# Editing a minibinder against a BlaI/MecI/CopY family regulator

The target was a BlaI/MecI/CopY family transcriptional regulator from Oscillospiraceae.

Target sequence: MAAEIKRLGDAELEIMQAVWGAGEAVNSAYIQAALAGKRNWSSGALGTALNRLCEKGFLACEKRGWNNFYTPLVRQSDYRQREGRTLLEKLYGNSVTGLVASLVEGQAVSEQDLRELREMLEHWGGTP

Starting minibinder: SRIADILWDALQNDDDEYAEKVLDQLSDGELDELTASVREFLAAAREAGDEDTFEADNARRLLRLIRRVRRRRA

Predicted structure:
């Protein structure tokens, strides 16, 4: 990945989630429709935000006629890993168990989530 | 084209004055080609229900600037 992944504001993250979710190059009409009901974007404001995301290195913009088409330059997984490490460091002193305990205590983790997590840990742990 | 890209970037940055200066450098034939291209785009946008995008707004602004340049040449 390029040297540094910048942190996204809430509105910028919503845009990136729509683009990541598309799985292909998308125009502003697609993005505007994907964000409908979540955040009210004027066309001008969305255009400005998309330009800034390109300047920050999050999106590539390709002109196809009079449309701009956008693809992500930062993978969602890379962004999640970067933000997860930052969150873990800043709020939990790099304690993974601290983070998980906090979520369980706050009832943010379902029984199904716990079963899935247990299975994942058993797979990665590899002990008899 | 390079000229279309320059015009698009100018409109994206709300720099209508610069876009108009670029348009002033174009021949009437070149202005005709731009107009046709923009009108085709806008017609397709209407068919798709995409008239409320920033691209459609820029396209409509470009047509207004072209009309202004043509009036000055008349």
């Amino acid at each position: 990945m390029a040297a540094e992944i910048k942190r996204l504001g809430d509105a910028e993250l919503e845009i990136m989630q729509a683009v990541w979710g598309a799985g292909e190059a998308v125009n502003s009409a697609y993005i505007q429709a994907a964000l409908a009901g979540k955040r009210n974007w004027s066309s001008g404001a969305l255009g400005t935000a998309l330009n800034r995301l390109c300047e920050k290195g999050f999106l590539a913009c390709e002109k196809r006629g009079w449309n701009n088409f956008y693809t992500p330059l930062v993978r969602q997984s890379d962004y999640r890993q970067r933000e997860g490490r930052t969150l873990l460091e800043k709020l939990y002193g790099n304690s993974v168990t601290g983070l998980v305990a906090s979520l369980v205590e706050g009832q943010a983790v379902s029984e199904q989530d716990l079963r899935e997590l247990r299975e994942m840990l058993e797979h990665w742990g590899g002990t008899p | 084209s390079r000229i279309a890209d320059i015009l698009w970037d100018a409109l994206q940055n709300d720099d209508d004055e610069y876009a108009e200066k670029v348009l002033d450098q174009l021949s009437d034939g070149e202005l005709d080609e731009l107009t046709a291209s923009v009108r085709e785009f806008l017609a397709a946008a209407r068919e798709a229900g995409d008239e409320d995008t920033f691209e459609a707004d820029n396209a409509r602004r470009l047509l207004r600037l072209i009309r202004r340049v043509r009036r000055r040449r008349a």

All structures and effects on binding described here were computed with a model rather than measured.

## D5L, L34F and V38E

The mutant carrying D5L, L34F and V38E underperformed the starting design in silico and could not be placed reliably on the target. The binder's D5 had only grazed target K63, but L34 and V38, both in helix 3, had packed against target W66. A bulkier ring or a charge beside that tryptophan may have disrupted the packing. The starting design remained the incumbent, the best design so far.

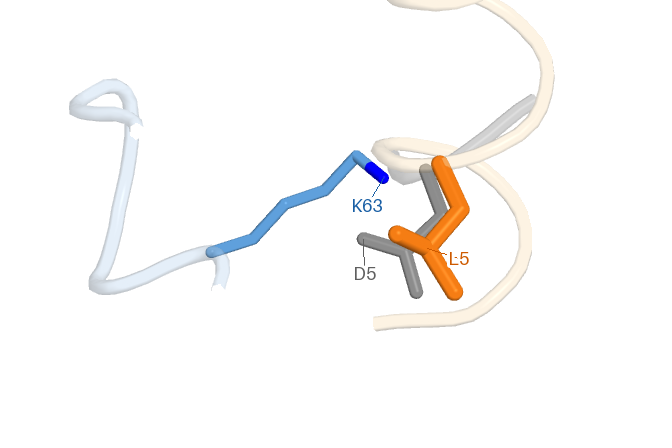
D5L near target K63, overlaid on the earlier pose, with the old side chain gray, the new one orange and target residues blue. Only one of the repeated predictions is pictured each time, with dashes for its possible hydrogen bonds; the text counts only contacts that most of the models share.

## Q12L and D50W

With Q12L and D50W, the modelled interface deteriorated, leaving no dependable pose. The binder's Q12, in helix 1, had hydrogen-bonded to target N51, which a leucine side chain cannot do. D50, in a binder loop, had rested against target A29, where tryptophan added considerable bulk. Either edit could have been responsible.

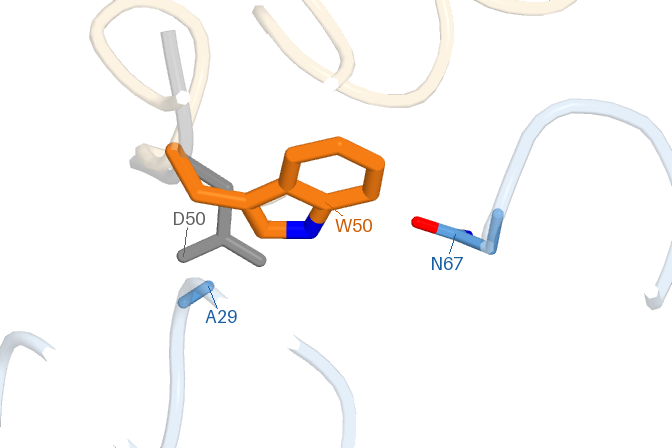
D50W with target A29 and N67.

## V38D and L62A

Pairing V38D with L62A gave a mutant that underperformed in silico, its position on the target uncertain. Both original side chains had packed on target W66, reaching it from helices 3 and 4. Aspartate introduced a charge and alanine removed most of a hydrophobic side chain, so the pair probably eroded the nonpolar surface around the indole ring.

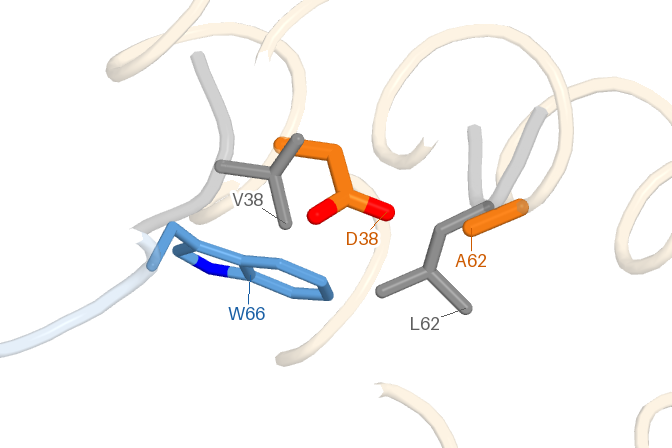
V38D and L62A around target W66.

## Q12V and S37T

The modelled interface deteriorated with Q12V and S37T, and no trustworthy pose emerged. Valine removed the amide that had bonded to target N51. The binder's S37 had hydrogen-bonded to target W66, and although threonine kept a hydroxyl, its extra methyl might have altered the fit. Both replacements also branch at the beta carbon, which tends to disfavor helices.

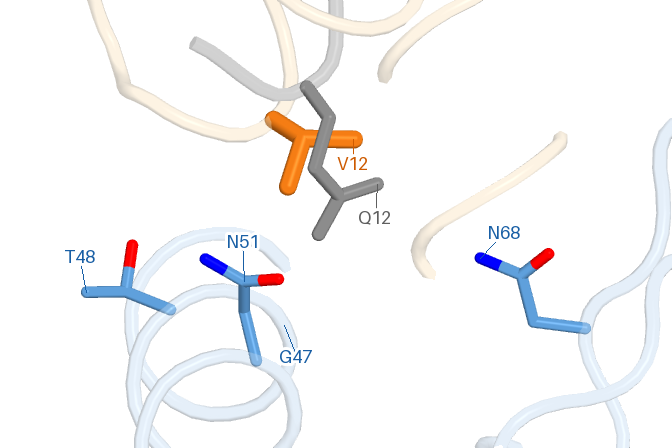
Q12V with target G47, T48, N51 and N68.

## L34R, S37N and E55A

Together, L34R, S37N and E55A underperformed in silico, with the binding arrangement unresolved. The first two edits changed neighbors of target W66. The third removed a well-connected side chain from helix 4, where E55 had packed on target N67 and hydrogen-bonded to target S28 and the backbone of N68. Alanine offers no such polar group, though its share of the loss could not be separated.

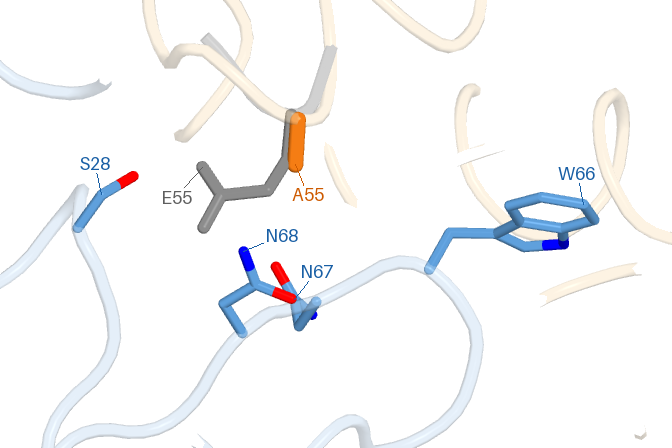
E55A, overlaid on the earlier pose, with target S28, W66, N67 and N68.

## D9H, R39E and E51L

With D9H, R39E and E51L, the modelled interface improved. The binder's D9 had formed a salt bridge with target K63, whereas H9 made no lasting contact. Binder positions 39 and 51 had no stable contact before or after, so the contacts did not explain the gain, although the salt bridge appeared dispensable. All three edits were carried forward in the new incumbent.

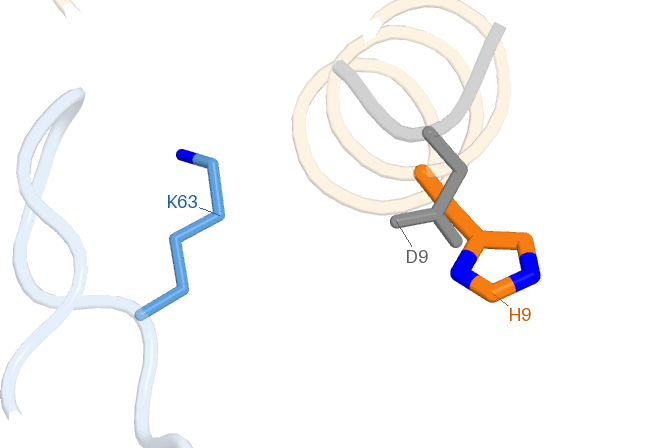
D9H near target K63.

## W8F, D50L and F54L

The combination of W8F, D50L and F54L underperformed the incumbent by a wide margin in silico and lacked a reliable pose. The binder's W8 had packed on target K63, W66 and N68 and hydrogen-bonded to N68, a bond unavailable to phenylalanine. D50 had touched target A29, and F54 had initially lain against target S28, S43 and G47. Shrinking two aromatic residues at once may have loosened both ends of the interface.

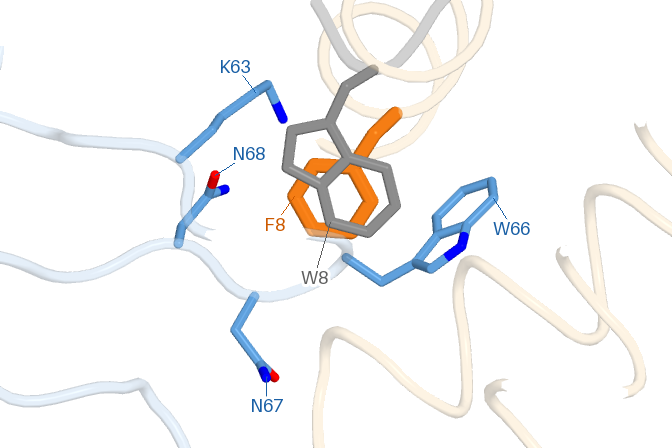
W8F with target K63, W66, N67 and N68.

## Q12N, Q25G and E55D

The mutant with Q12N, Q25G and E55D far outperformed the incumbent in silico. The binder's Q12 had by then been hydrogen-bonding to target N51 and N68. N12 still bonded to N68 and engaged N51 through its own backbone. D55 gave up the bond to target S28, kept the contacts with N67 and the N68 backbone, and added another hydrogen bond to N68. Position 25, in helix 2, made no persistent contact in either form.

Two side chains had each lost a methylene while keeping their functional group, which plausibly allowed a tighter fit around target N68. No edit was tested alone, and all three entered the incumbent.

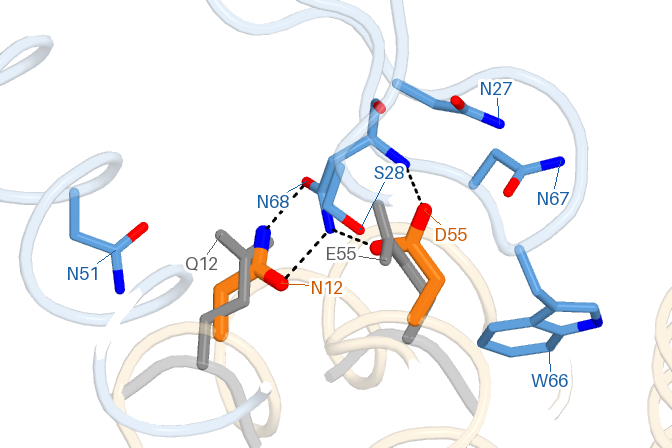
E55D and Q12N with target N27, S28, N51, W66, N67 and N68.

## N13Y and D50V

Adding N13Y and D50V improved the modelled interface. The binder's N13 had made no regular contact, but tyrosine reached from helix 1 to pack on target N51. V50 touched target A29 as aspartate had, now offering a small nonpolar group to its methyl. Nearby, the backbone of binder D52 gained a hydrogen bond to target Q32. Any of these contacts could have helped, and both edits joined the incumbent.

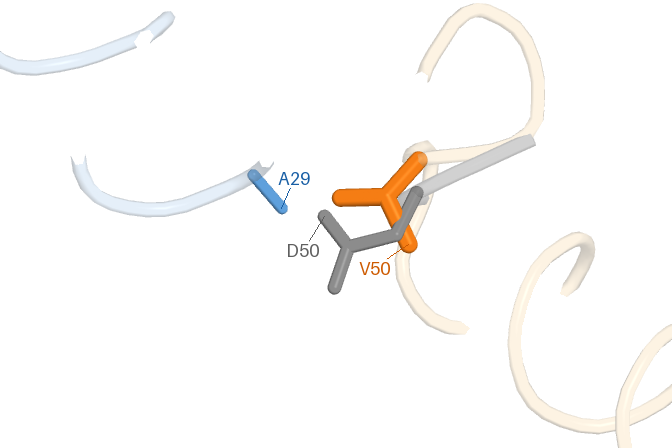
D50V beside target A29.

## A4E, H9D and A45Q

A4E, H9D and A45Q left the modelled interface essentially unchanged. The binder's E4 packed on target W66, as alanine had. Restoring D9 did not restore its salt bridge, and Q45 merely brushed target N67. These positions seemed to tolerate polar side chains without benefiting from them, and the incumbent stayed.

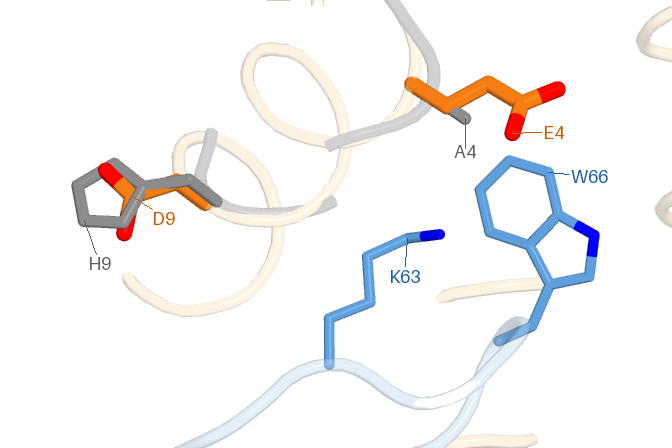
A4E and H9D with target K63 and W66.

## V38I, T53A and D55N

With V38I, T53A and D55N, the modelled interface deteriorated sharply and the pose became uncertain. Isoleucine added a carbon against target W66, and alanine trimmed a loop residue that had packed on target A29. Asparagine kept the size of D55 but replaced an accepting oxygen with a donating NH2, possibly upsetting the bonds to target N68. Each edit looked modest, and none could be blamed individually.

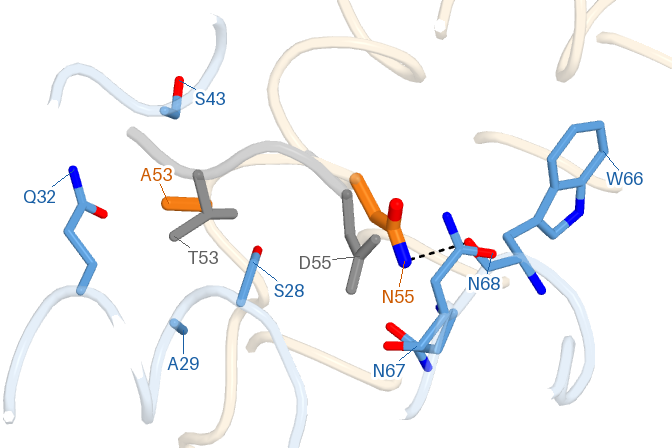
D55N and T53A with target S28, A29, Q32, S43, W66, N67 and N68.

## A4E and T53S

The mutant bearing A4E and T53S roughly matched the incumbent in silico. E4 packed on target W66 and this time formed a salt bridge with target K63, while S53 maintained contact with target A29. The binder's W8 gained packing on target C61 and E62, and D55 on target N68. However, binder S37 lost its packing on W66, and D52 its bond to Q32. Gains and losses may have cancelled, and neither edit was kept.

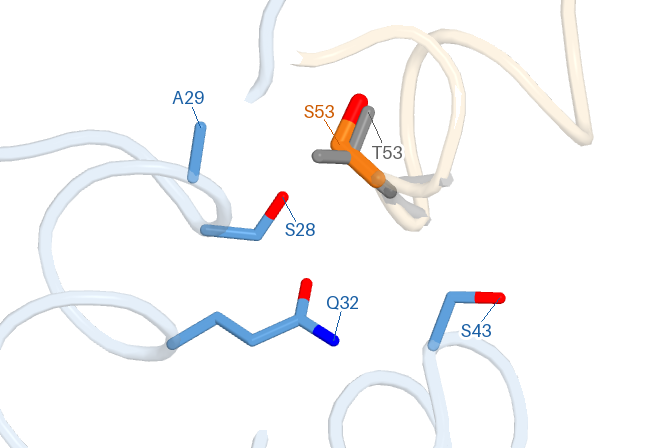
T53S with target S28, A29, Q32 and S43.

## W8N, D55S and D57Q

In silico, W8N, D55S and D57Q underperformed severely, yielding no credible pose. The first two shortened binder side chains that had hydrogen-bonded to target N68. The third lengthened and neutralized D57, the helix 4 partner of target S43. Disturbing so much of the polar network together was a likely cause.

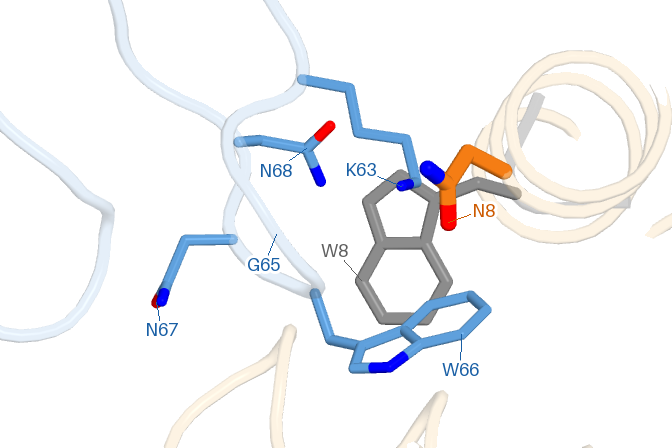
W8N, overlaid on the earlier pose, with target K63, G65, W66, N67 and N68.

## A4Y, F41S and V50W

The modelled interface deteriorated greatly with A4Y, F41S and V50W. Binder Y4 still packed on target W66, and W50 on target A29. F41 had spanned target W66 and N67, whereas serine reached only W66, and binder S37 also lost its packing there. Removing the phenyl ring probably left a gap, though the added bulk at positions 4 and 50 could also have hurt.

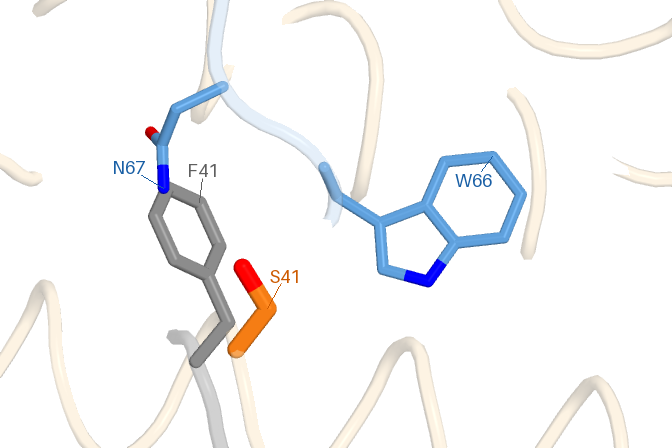
F41S with target W66 and N67.

## W8Q, H9D and T53S

W8Q, H9D and T53S performed about as well as the incumbent in silico. The binder's Q8 kept the packing on target K63 and W66, lost N68, and hydrogen-bonded to the backbone of target G65. D9 took over the K63 salt bridge that binder D5 had acquired, and S53 stayed against target A29. The S37 packing and the D52 bond both disappeared.

Tryptophan was therefore replaceable in this setting, perhaps because glutamine is long enough to pack and can still donate a hydrogen bond. The incumbent was retained.

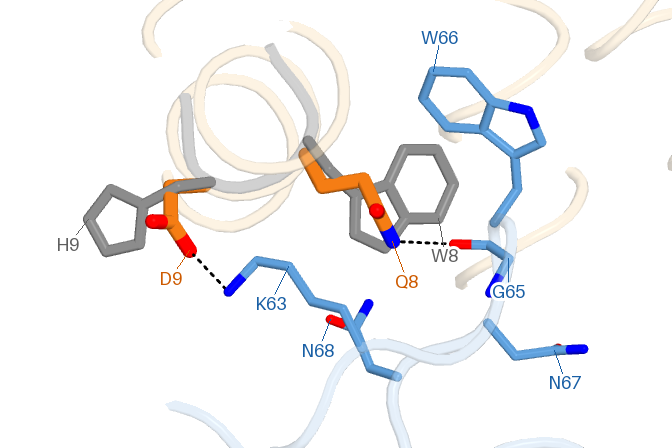
W8Q and H9D with target K63, G65, W66, N67 and N68.

## W8E and D52L

The pair W8E and D52L fell far short of the incumbent in silico, with no settled pose. Glutamate resembles glutamine in length but is charged and cannot donate a side-chain hydrogen bond to target N68 or G65. The binder's D52 had bonded to target Q32 through its backbone, which leucine retains, so any harm there may have come through loop shape.

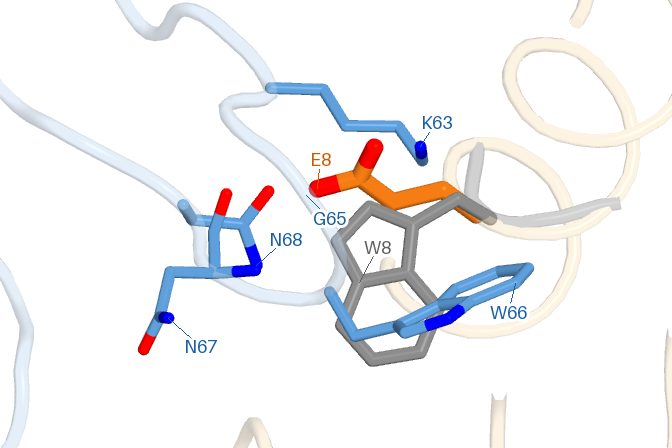
W8E, overlaid on the earlier pose, with target K63, G65, W66, N67 and N68.

## What the predictions favor

The best design overall carried D9H, Q12N, N13Y, Q25G, R39E, D50V, E51L and E55D. It far outperformed the starting design in silico, and its interface was modelled with confidence.

Final sequence: SRIADILWHALNYDDDEYAEKVLDGLSDGELDELTASVEEFLAAAREAGVLDTFDADNARRLLRLIRRVRRRRA

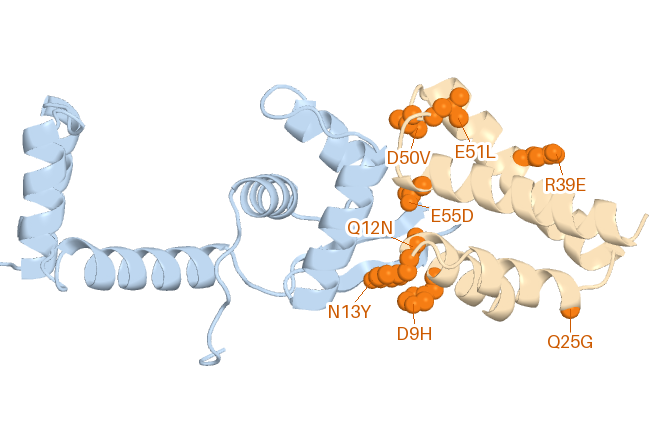
The final complex, with the target pale blue, the binder pale orange and side chains that differ from the start as orange spheres.

Because edits came in groups, preferences at single positions are inferences. The predictions favor a close, largely hydrophobic pocket for target W66, built from binder A4, W8, L34, V38, F41 and L62, with S37 supplying a hydrogen bond. Position 8 appears to need a long, neutral hydrogen-bond donor, either tryptophan or glutamine.

Around target N68 and N51, they favor short polar side chains, with asparagine at binder position 12 and aspartate at 55, plus tyrosine at 13 for packing. Target A29 seems to suit small residues, valine at 50 and threonine or serine at 53. Binder F54 and D57 are worth keeping against target G47 and S43. Positions 4 and 9 allow some freedom, and salt bridges to target K63 brought no clear predicted gain.

The modelled results argue against charging or resizing the pocket residues at 34, 38, 41 and 62, placing hydrophobic residues at 12, adding bulk at 50, or removing the carboxylate at 55.